The target was a DUF3244 domain-containing protein from Bacillota.

Target sequence: MKKLGFACILCFSLALLNACGNATFNGSSTGNDTQFIMEYSILNTSDHRAMPLKTGDVIDTTVVSDDGSVDIQVENSEGEQIYSETDVPTSEFEIVISQDDTYTFTVTGHRAKGSVSFVNR

Starting nanobody, numbered sequentially along the chain: QVQLQESGGGLVQSGGSLRLSCAASRNLSNSLEMGWYRQAPGNQRELVASIDNDGDTKYVDSVKGRFTISRDIAENTVYLQMNSLNPEDTAVYYCKGEFLEKSIVVAYWGKGTQVTVSS

A model of the two together, with the target as the first chain:
């Protein structure tokens, strides 16, 4: 009495991974209190990260835009947009923090391919 | 976004002169500060000269009297006239521009231009 046979079938549906017509994000998004880094073969949605920052902090920002477009927004804790750019080209720049606050960095892709990196120096 | 493109670097004999140019993709009247920095191999990038939106200039002591920073708003270009060059001036020279983006300062850097001063 009692049969117990578990055939764990790992159903990897590669067809679902190949259904690229509705892909919203394929890549990686990593971060902590001092960095937020995204790499993507497709980004067609938004992602964000809050970073607690102090006056004088310098955020090294690197953008690689290989296809599509990417927008970048930075908001303070009150929701005020202190930085906002659409269709940011491949570039490097520094965001200089002038007030202690928690800042939310938002990356929005429009069928984007590339990467975005924010690193508190 | 602001793009900065340096030109005018090269090889020059000691005692010679060069004029560096930095073309900006945004109107310089909207800049808070423009500057030239340099970096020799193994060293940190250091300020050489800067000019703010009021036209006030600053220079590192080692270049005072030899270098002059200026800007041409009509051409959207910042210049560094470098006279009486010596081998210690050998470095990659970078243009930096600070601009107000909505309510925060963003600093943009050029890719740099090599200056080599031979004896």

Every structure and every effect on binding described here was predicted by computer, not measured.

The first design swapped Ile104 to Phe, Val105 to Leu and Ala107 to Asn in the binder's CDR3, and the predicted effect was negative. In the template (the best design so far, here the starting nanobody), Ile104 lay against target Ile82, Tyr83, Ile95, Val96 and Ile97, while positions 105 and 107 made backbone hydrogen bonds with target Val96 and Glu94. The variant had no reliable pose. Larger side chains may have crowded this strand pairing, but no single swap could be blamed.

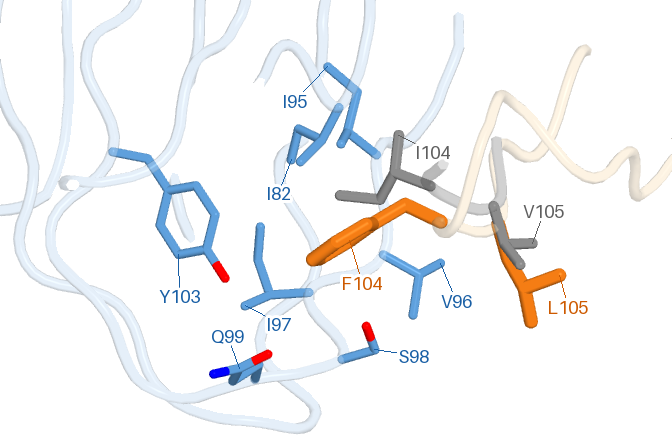
Ile104 to Phe and Val105 to Leu near target Ile82, Ile95, Val96 and Ile97, with old side chains gray, new ones orange and target residues blue. Here and below, any dashes link polar atoms that lie close in one sampled model; the text goes by what most predictions agree on, which may be fewer bonds.

Swapping binder Glu101 to Pro had a negative predicted effect. Glu101 had rested on target Tyr83, close to the like-charged Glu85. Proline removed that charge, yet the pose became uncertain, perhaps because its ring constrained the loop.

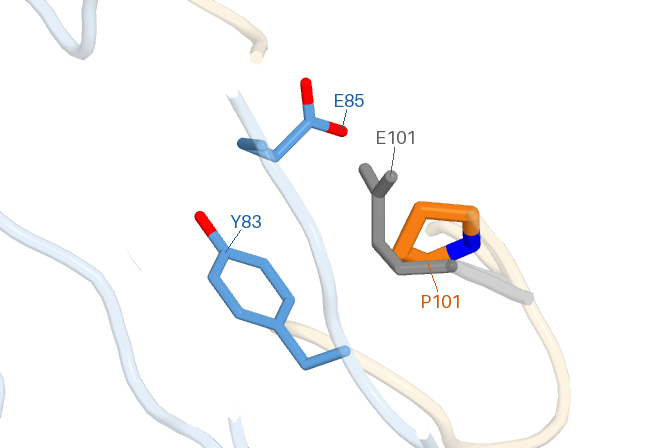
Glu101 to Pro, with target Tyr83 and Glu85.

For binder Tyr108 to Ile, the predicted effect was negative. The tyrosine had leaned on target Phe93, and no dependable pose remained. A branched aliphatic side chain was probably a poor substitute for a flat ring there.

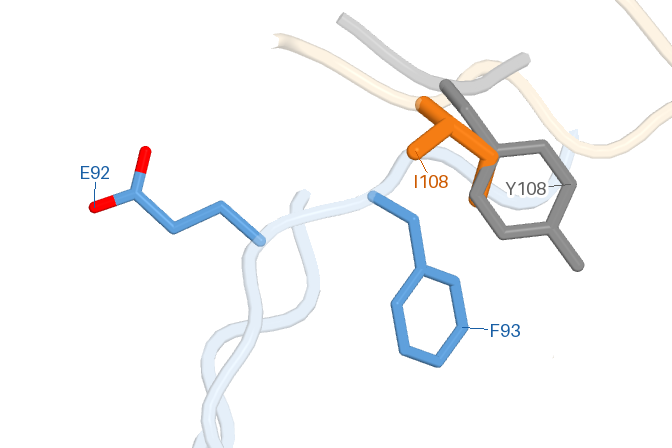
Tyr108 to Ile beside target Glu92 and Phe93.

Arg26 to His, in CDR1, came out negative in the prediction. Arg26 had no lasting contact with the target, so the contacts did not explain why the pose became unreliable.

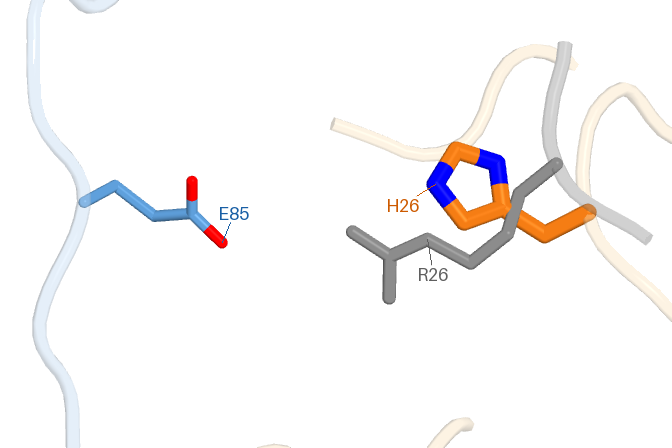
Arg26 to His, with target Glu85.

The next design combined binder Lys102 to Asn, Ile104 to Leu and Tyr108 to Leu, with a strongly negative predicted effect. Lys102 had stretched along target Gln81 to Ser84, Ile104 had met the hydrophobic patch, and Tyr108 had touched target Phe93. With all three altered, no clear pose emerged, and their shares of the loss were unknown.

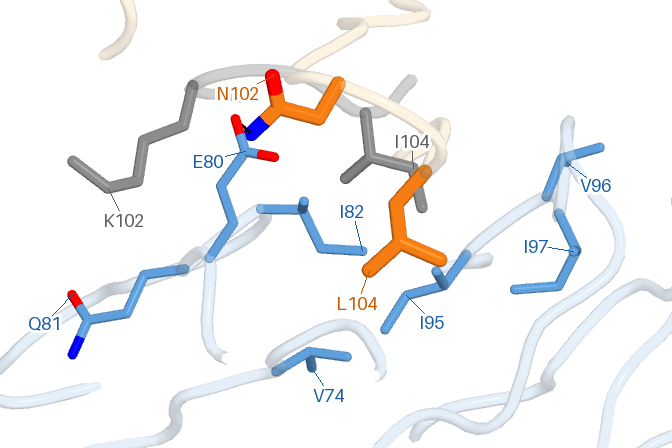
Ile104 to Leu and Lys102 to Asn near target Gln81, Ile82, Ile95 and Ile97.

Leu28 to Ile in CDR1, with Asp54 to Arg and Lys58 to Glu in CDR2, gave a negative predicted effect. None of the original residues had touched the target consistently, and the contacts offered no reason for the uncertain pose that followed.

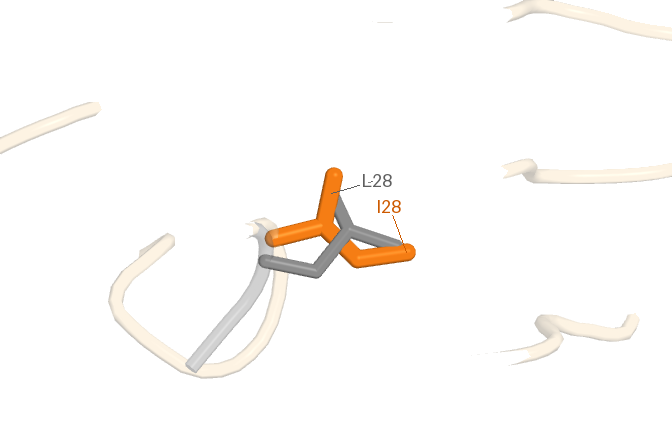
Leu28 to Ile, with no target residue near enough to draw.

Binder Ile104 to Gly had a positive predicted effect and became the template. The hydrophobic contacts of isoleucine gave way to a backbone hydrogen bond with target Ile82. Binder Ser103 gained hydrogen bonds with target Glu80 and the Gln81 backbone, although binder Lys102 lost touch with target Tyr83. Removing bulk may have let the loop settle better along this edge of the target.

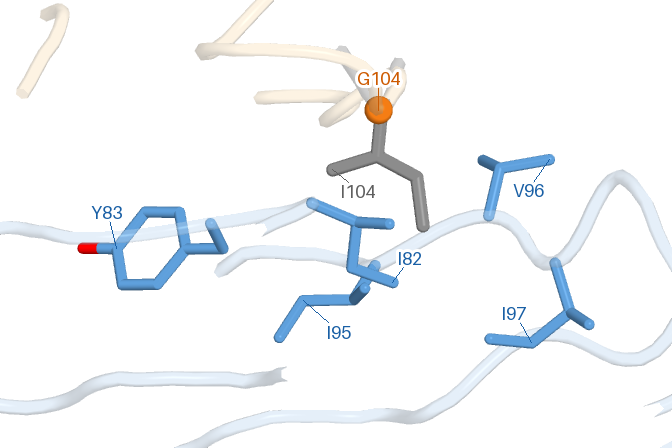
Ile104 to Gly, with target Ile82, Tyr83, Ile95, Val96 and Ile97.

The predicted effect of binder Ala107 to Lys was strongly negative. Alanine had sat against target Glu94 and paired with its backbone. Lysine might have complemented that acid, but no trustworthy pose was found, suggesting that a long side chain fitted poorly in the paired strand.

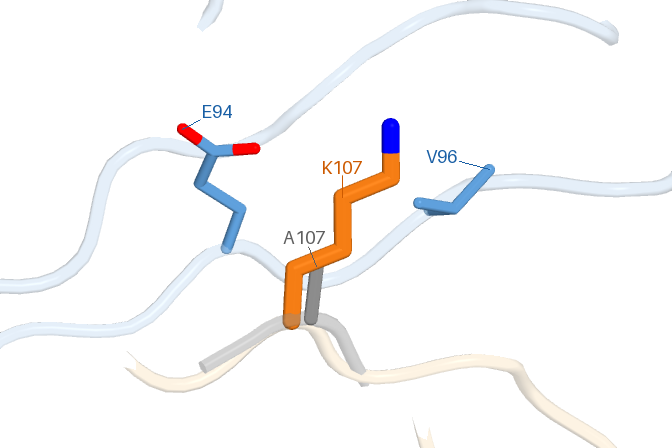
Ala107 to Lys near target Glu94 and Val96.

Binder Glu101 to Ser was positive in the prediction and was carried forward. Serine only grazed target Ile82 to Glu85, while binder Lys102 regained its contact with target Tyr83. The likely benefit was removing a negative charge beside target Glu85 without the backbone restriction that proline had imposed.

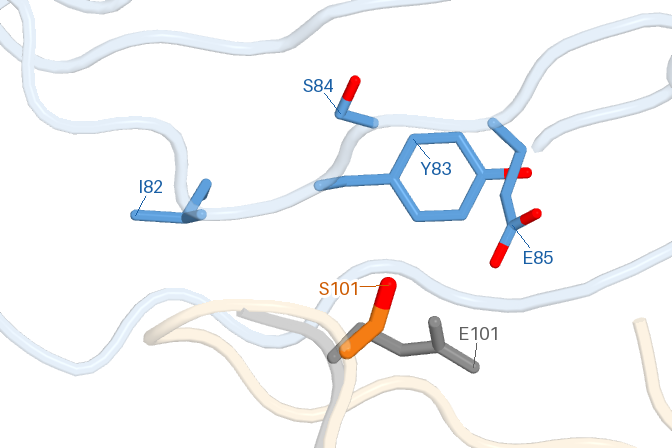
Glu101 to Ser alongside target Ile82, Tyr83, Ser84 and Glu85.

Together, binder Asn30 to Glu, Ser103 to Thr and Ala107 to Gly had a positive predicted effect, and all three entered the template. Position 30, in CDR1, still made no steady contact. Thr103 kept hydrogen bonds to target Glu80 and the Gln81 backbone, though the backbone-to-backbone bond was lost. Gly107 kept its pairing with target Glu94 without side-chain packing.

Elsewhere, binder Lys96 formed a salt bridge with target Glu94, and framework Trp109 paired with the backbone of target Glu92. Binder Gln1 gained packing on target Glu85 and lost it on Val88 and Phe93. Glycine may have made room for these shifts, but its contribution was not isolated.

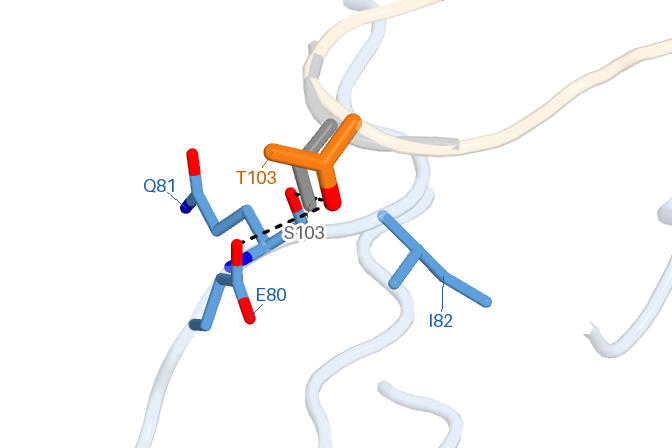
Ser103 to Thr, with target Glu80, Gln81 and Ile82.

With binder Gly104 to Arg, the predicted effect was strongly negative. Glycine had bonded to the backbone of target Ile82, whereas the variant had no credible pose. A long, charged side chain presumably suited this hydrophobic spot badly.

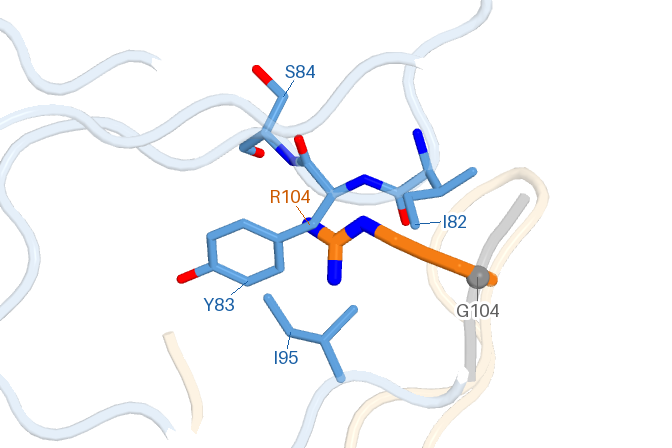
Gly104 to Arg, overlaid on the earlier design's pose, near target Ile82, Tyr83, Ser84 and Ile95.

Swapping binder Thr103 to Pro produced a large negative predicted effect. Proline touched target Ile82 but lost the hydrogen bonds to Glu80 and Gln81. Binder Lys102 came away from target Ile82 and Tyr83, binder Gln1 stopped packing on target Glu85, and binder Lys96 lay near the like-charged target Arg121. Rigid and unable to donate a hydrogen bond, proline seemed to disturb more than its own site.

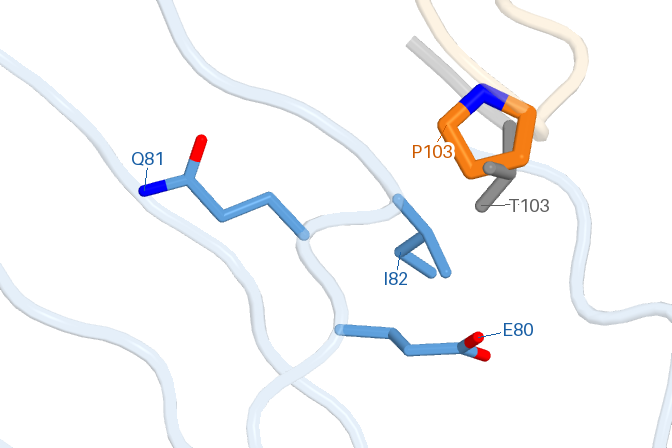
Thr103 to Pro beside target Glu80, Gln81 and Ile82.

Binder Lys102 to His was predicted to have a negative effect. Histidine kept contact with target Tyr83 and Ser84 and added a hydrogen bond to the Ser84 backbone, while binder Gln1 returned to target Phe93. It did not reach target Gln81 or Ile82, however, so lysine's long, flexible chain may have been worth more than the new bond.

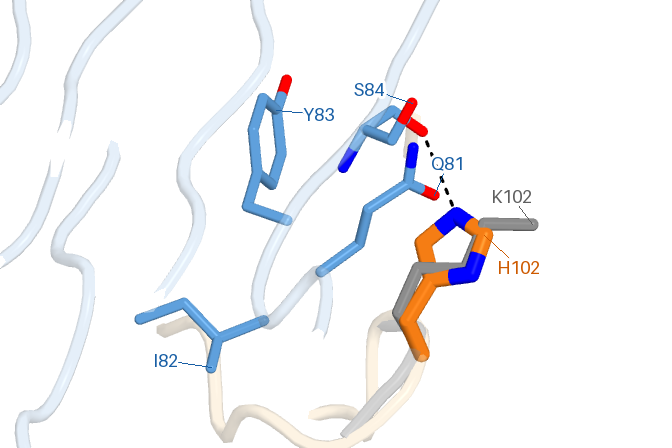
Lys102 to His along target Gln81, Ile82, Tyr83 and Ser84.

For binder Tyr108 to Trp, the prediction showed a strongly negative effect. No reliable pose replaced the one in which tyrosine met target Phe93. Since isoleucine had also fared worse, the site appeared to favor tyrosine's particular size and shape over any hydrophobic or aromatic group.

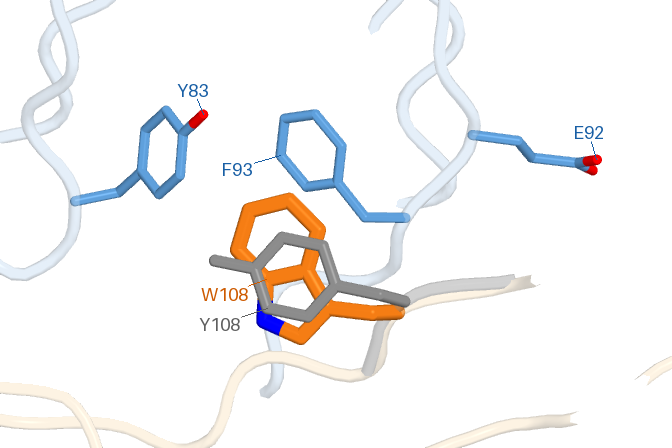
Tyr108 to Trp, with target Tyr83, Glu92 and Phe93.

Another design joined binder Ser101 to Arg, Gly104 to Leu and Tyr108 to Gln, and its predicted effect was strongly negative. Arg101 made a salt bridge with target Glu85, Leu104 traded glycine's backbone bond for packing on target Ile82, Ile95 and Ile97, and binder Thr103 gained a hydrogen bond with target Ser98. But Gln108 only brushed target Ser91 to Phe93, binder Lys102 left target Tyr83 and Ser84, and Thr103 lost its bond to target Glu80. The new contacts apparently did not compensate, though the swaps could not be judged separately.

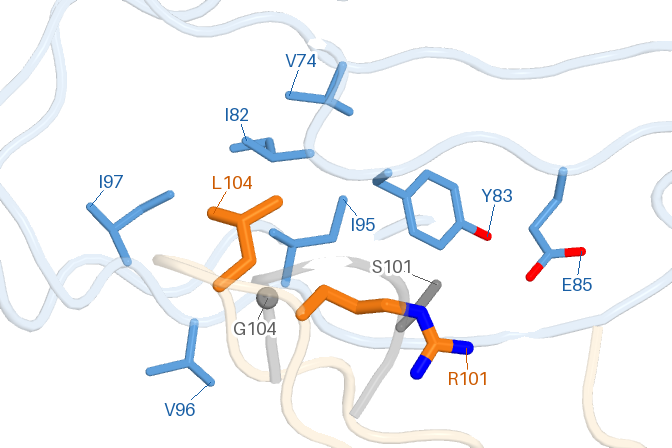
Gly104 to Leu and Ser101 to Arg near target Ile82, Glu85, Ile95 and Ile97.

Binder Gly104 to Val gave a positive predicted effect and became the template. Valine packed against target Ile82 in place of glycine's backbone bond, and the gain came even though binder Thr103 lost its contacts with target Glu80 and Gln81. A compact, strand-favoring side chain may have supplied hydrophobic contact without the crowding suspected for isoleucine.

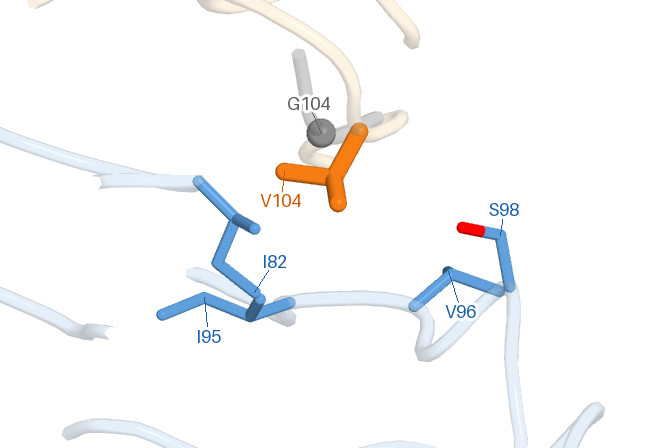
Gly104 to Val, with target Ile82, Ile95, Val96 and Ser98.

The predicted effect of binder Val106 to Ile was essentially neutral, so valine stayed. Isoleucine kept the contacts with target Tyr83 and Phe93 and reached Ile95, but binder Lys102 slipped off target Tyr83. The gain and loss may have cancelled.

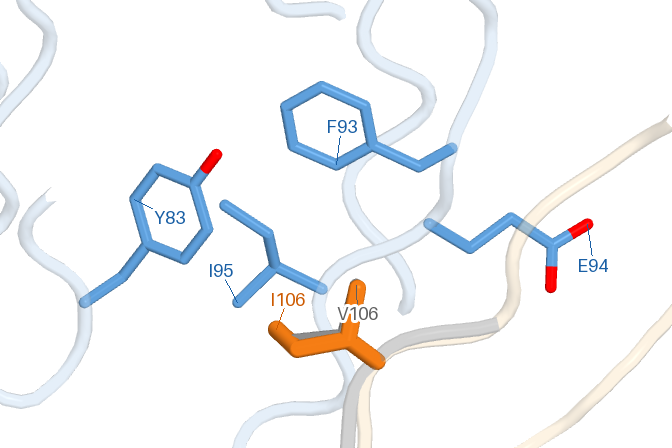
Val106 to Ile among target Tyr83, Phe93, Glu94 and Ile95.

The best design overall carried Asn30 to Glu, Glu101 to Ser, Ser103 to Thr, Ile104 to Val and Ala107 to Gly. Its predicted effect relative to the start was strongly positive, and its interface was modelled with confidence.

Final sequence: QVQLQESGGGLVQSGGSLRLSCAASRNLSESLEMGWYRQAPGNQRELVASIDNDGDTKYVDSVKGRFTISRDIAENTVYLQMNSLNPEDTAVYYCKGEFLSKTVVVGYWGKGTQVTVSS

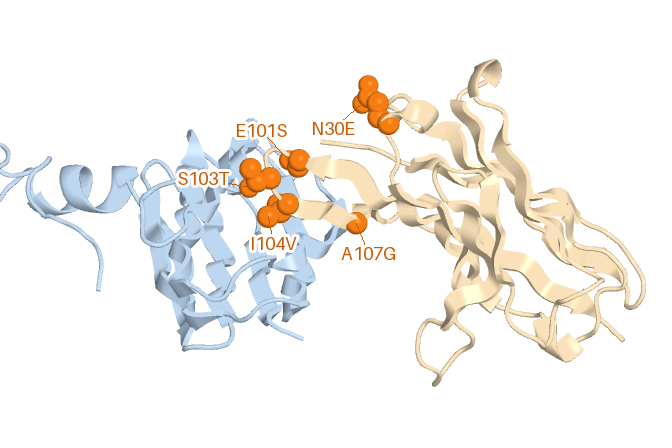
The whole final complex, with the target pale blue, the binder pale orange and side chains that differ from the start as orange spheres.

The predictions favored a binder that paired with the target's strand, with the backbones of binder Val105, Gly107 and Trp109 bonding to target Val96, Glu94 and Glu92. Binder Lys96 and framework Arg45 met the target's Glu94 and Glu92 with salt bridges, and binder Gln1 hydrogen-bonded to target Tyr83 and Glu85.

In CDR3, they favored a small neutral residue at 101 near target Glu85, a long lysine at 102 across target Gln81 to Ser84, and a compact valine at 104 against target Ile82. Valine or isoleucine suited 106 against target Tyr83 and Phe93, a very small residue suited 107, and tyrosine suited 108 against target Phe93. They disfavored an acid at 101, proline at 101 or 103, histidine at 102, long charged side chains at 104 or 107, and isoleucine or tryptophan at 108.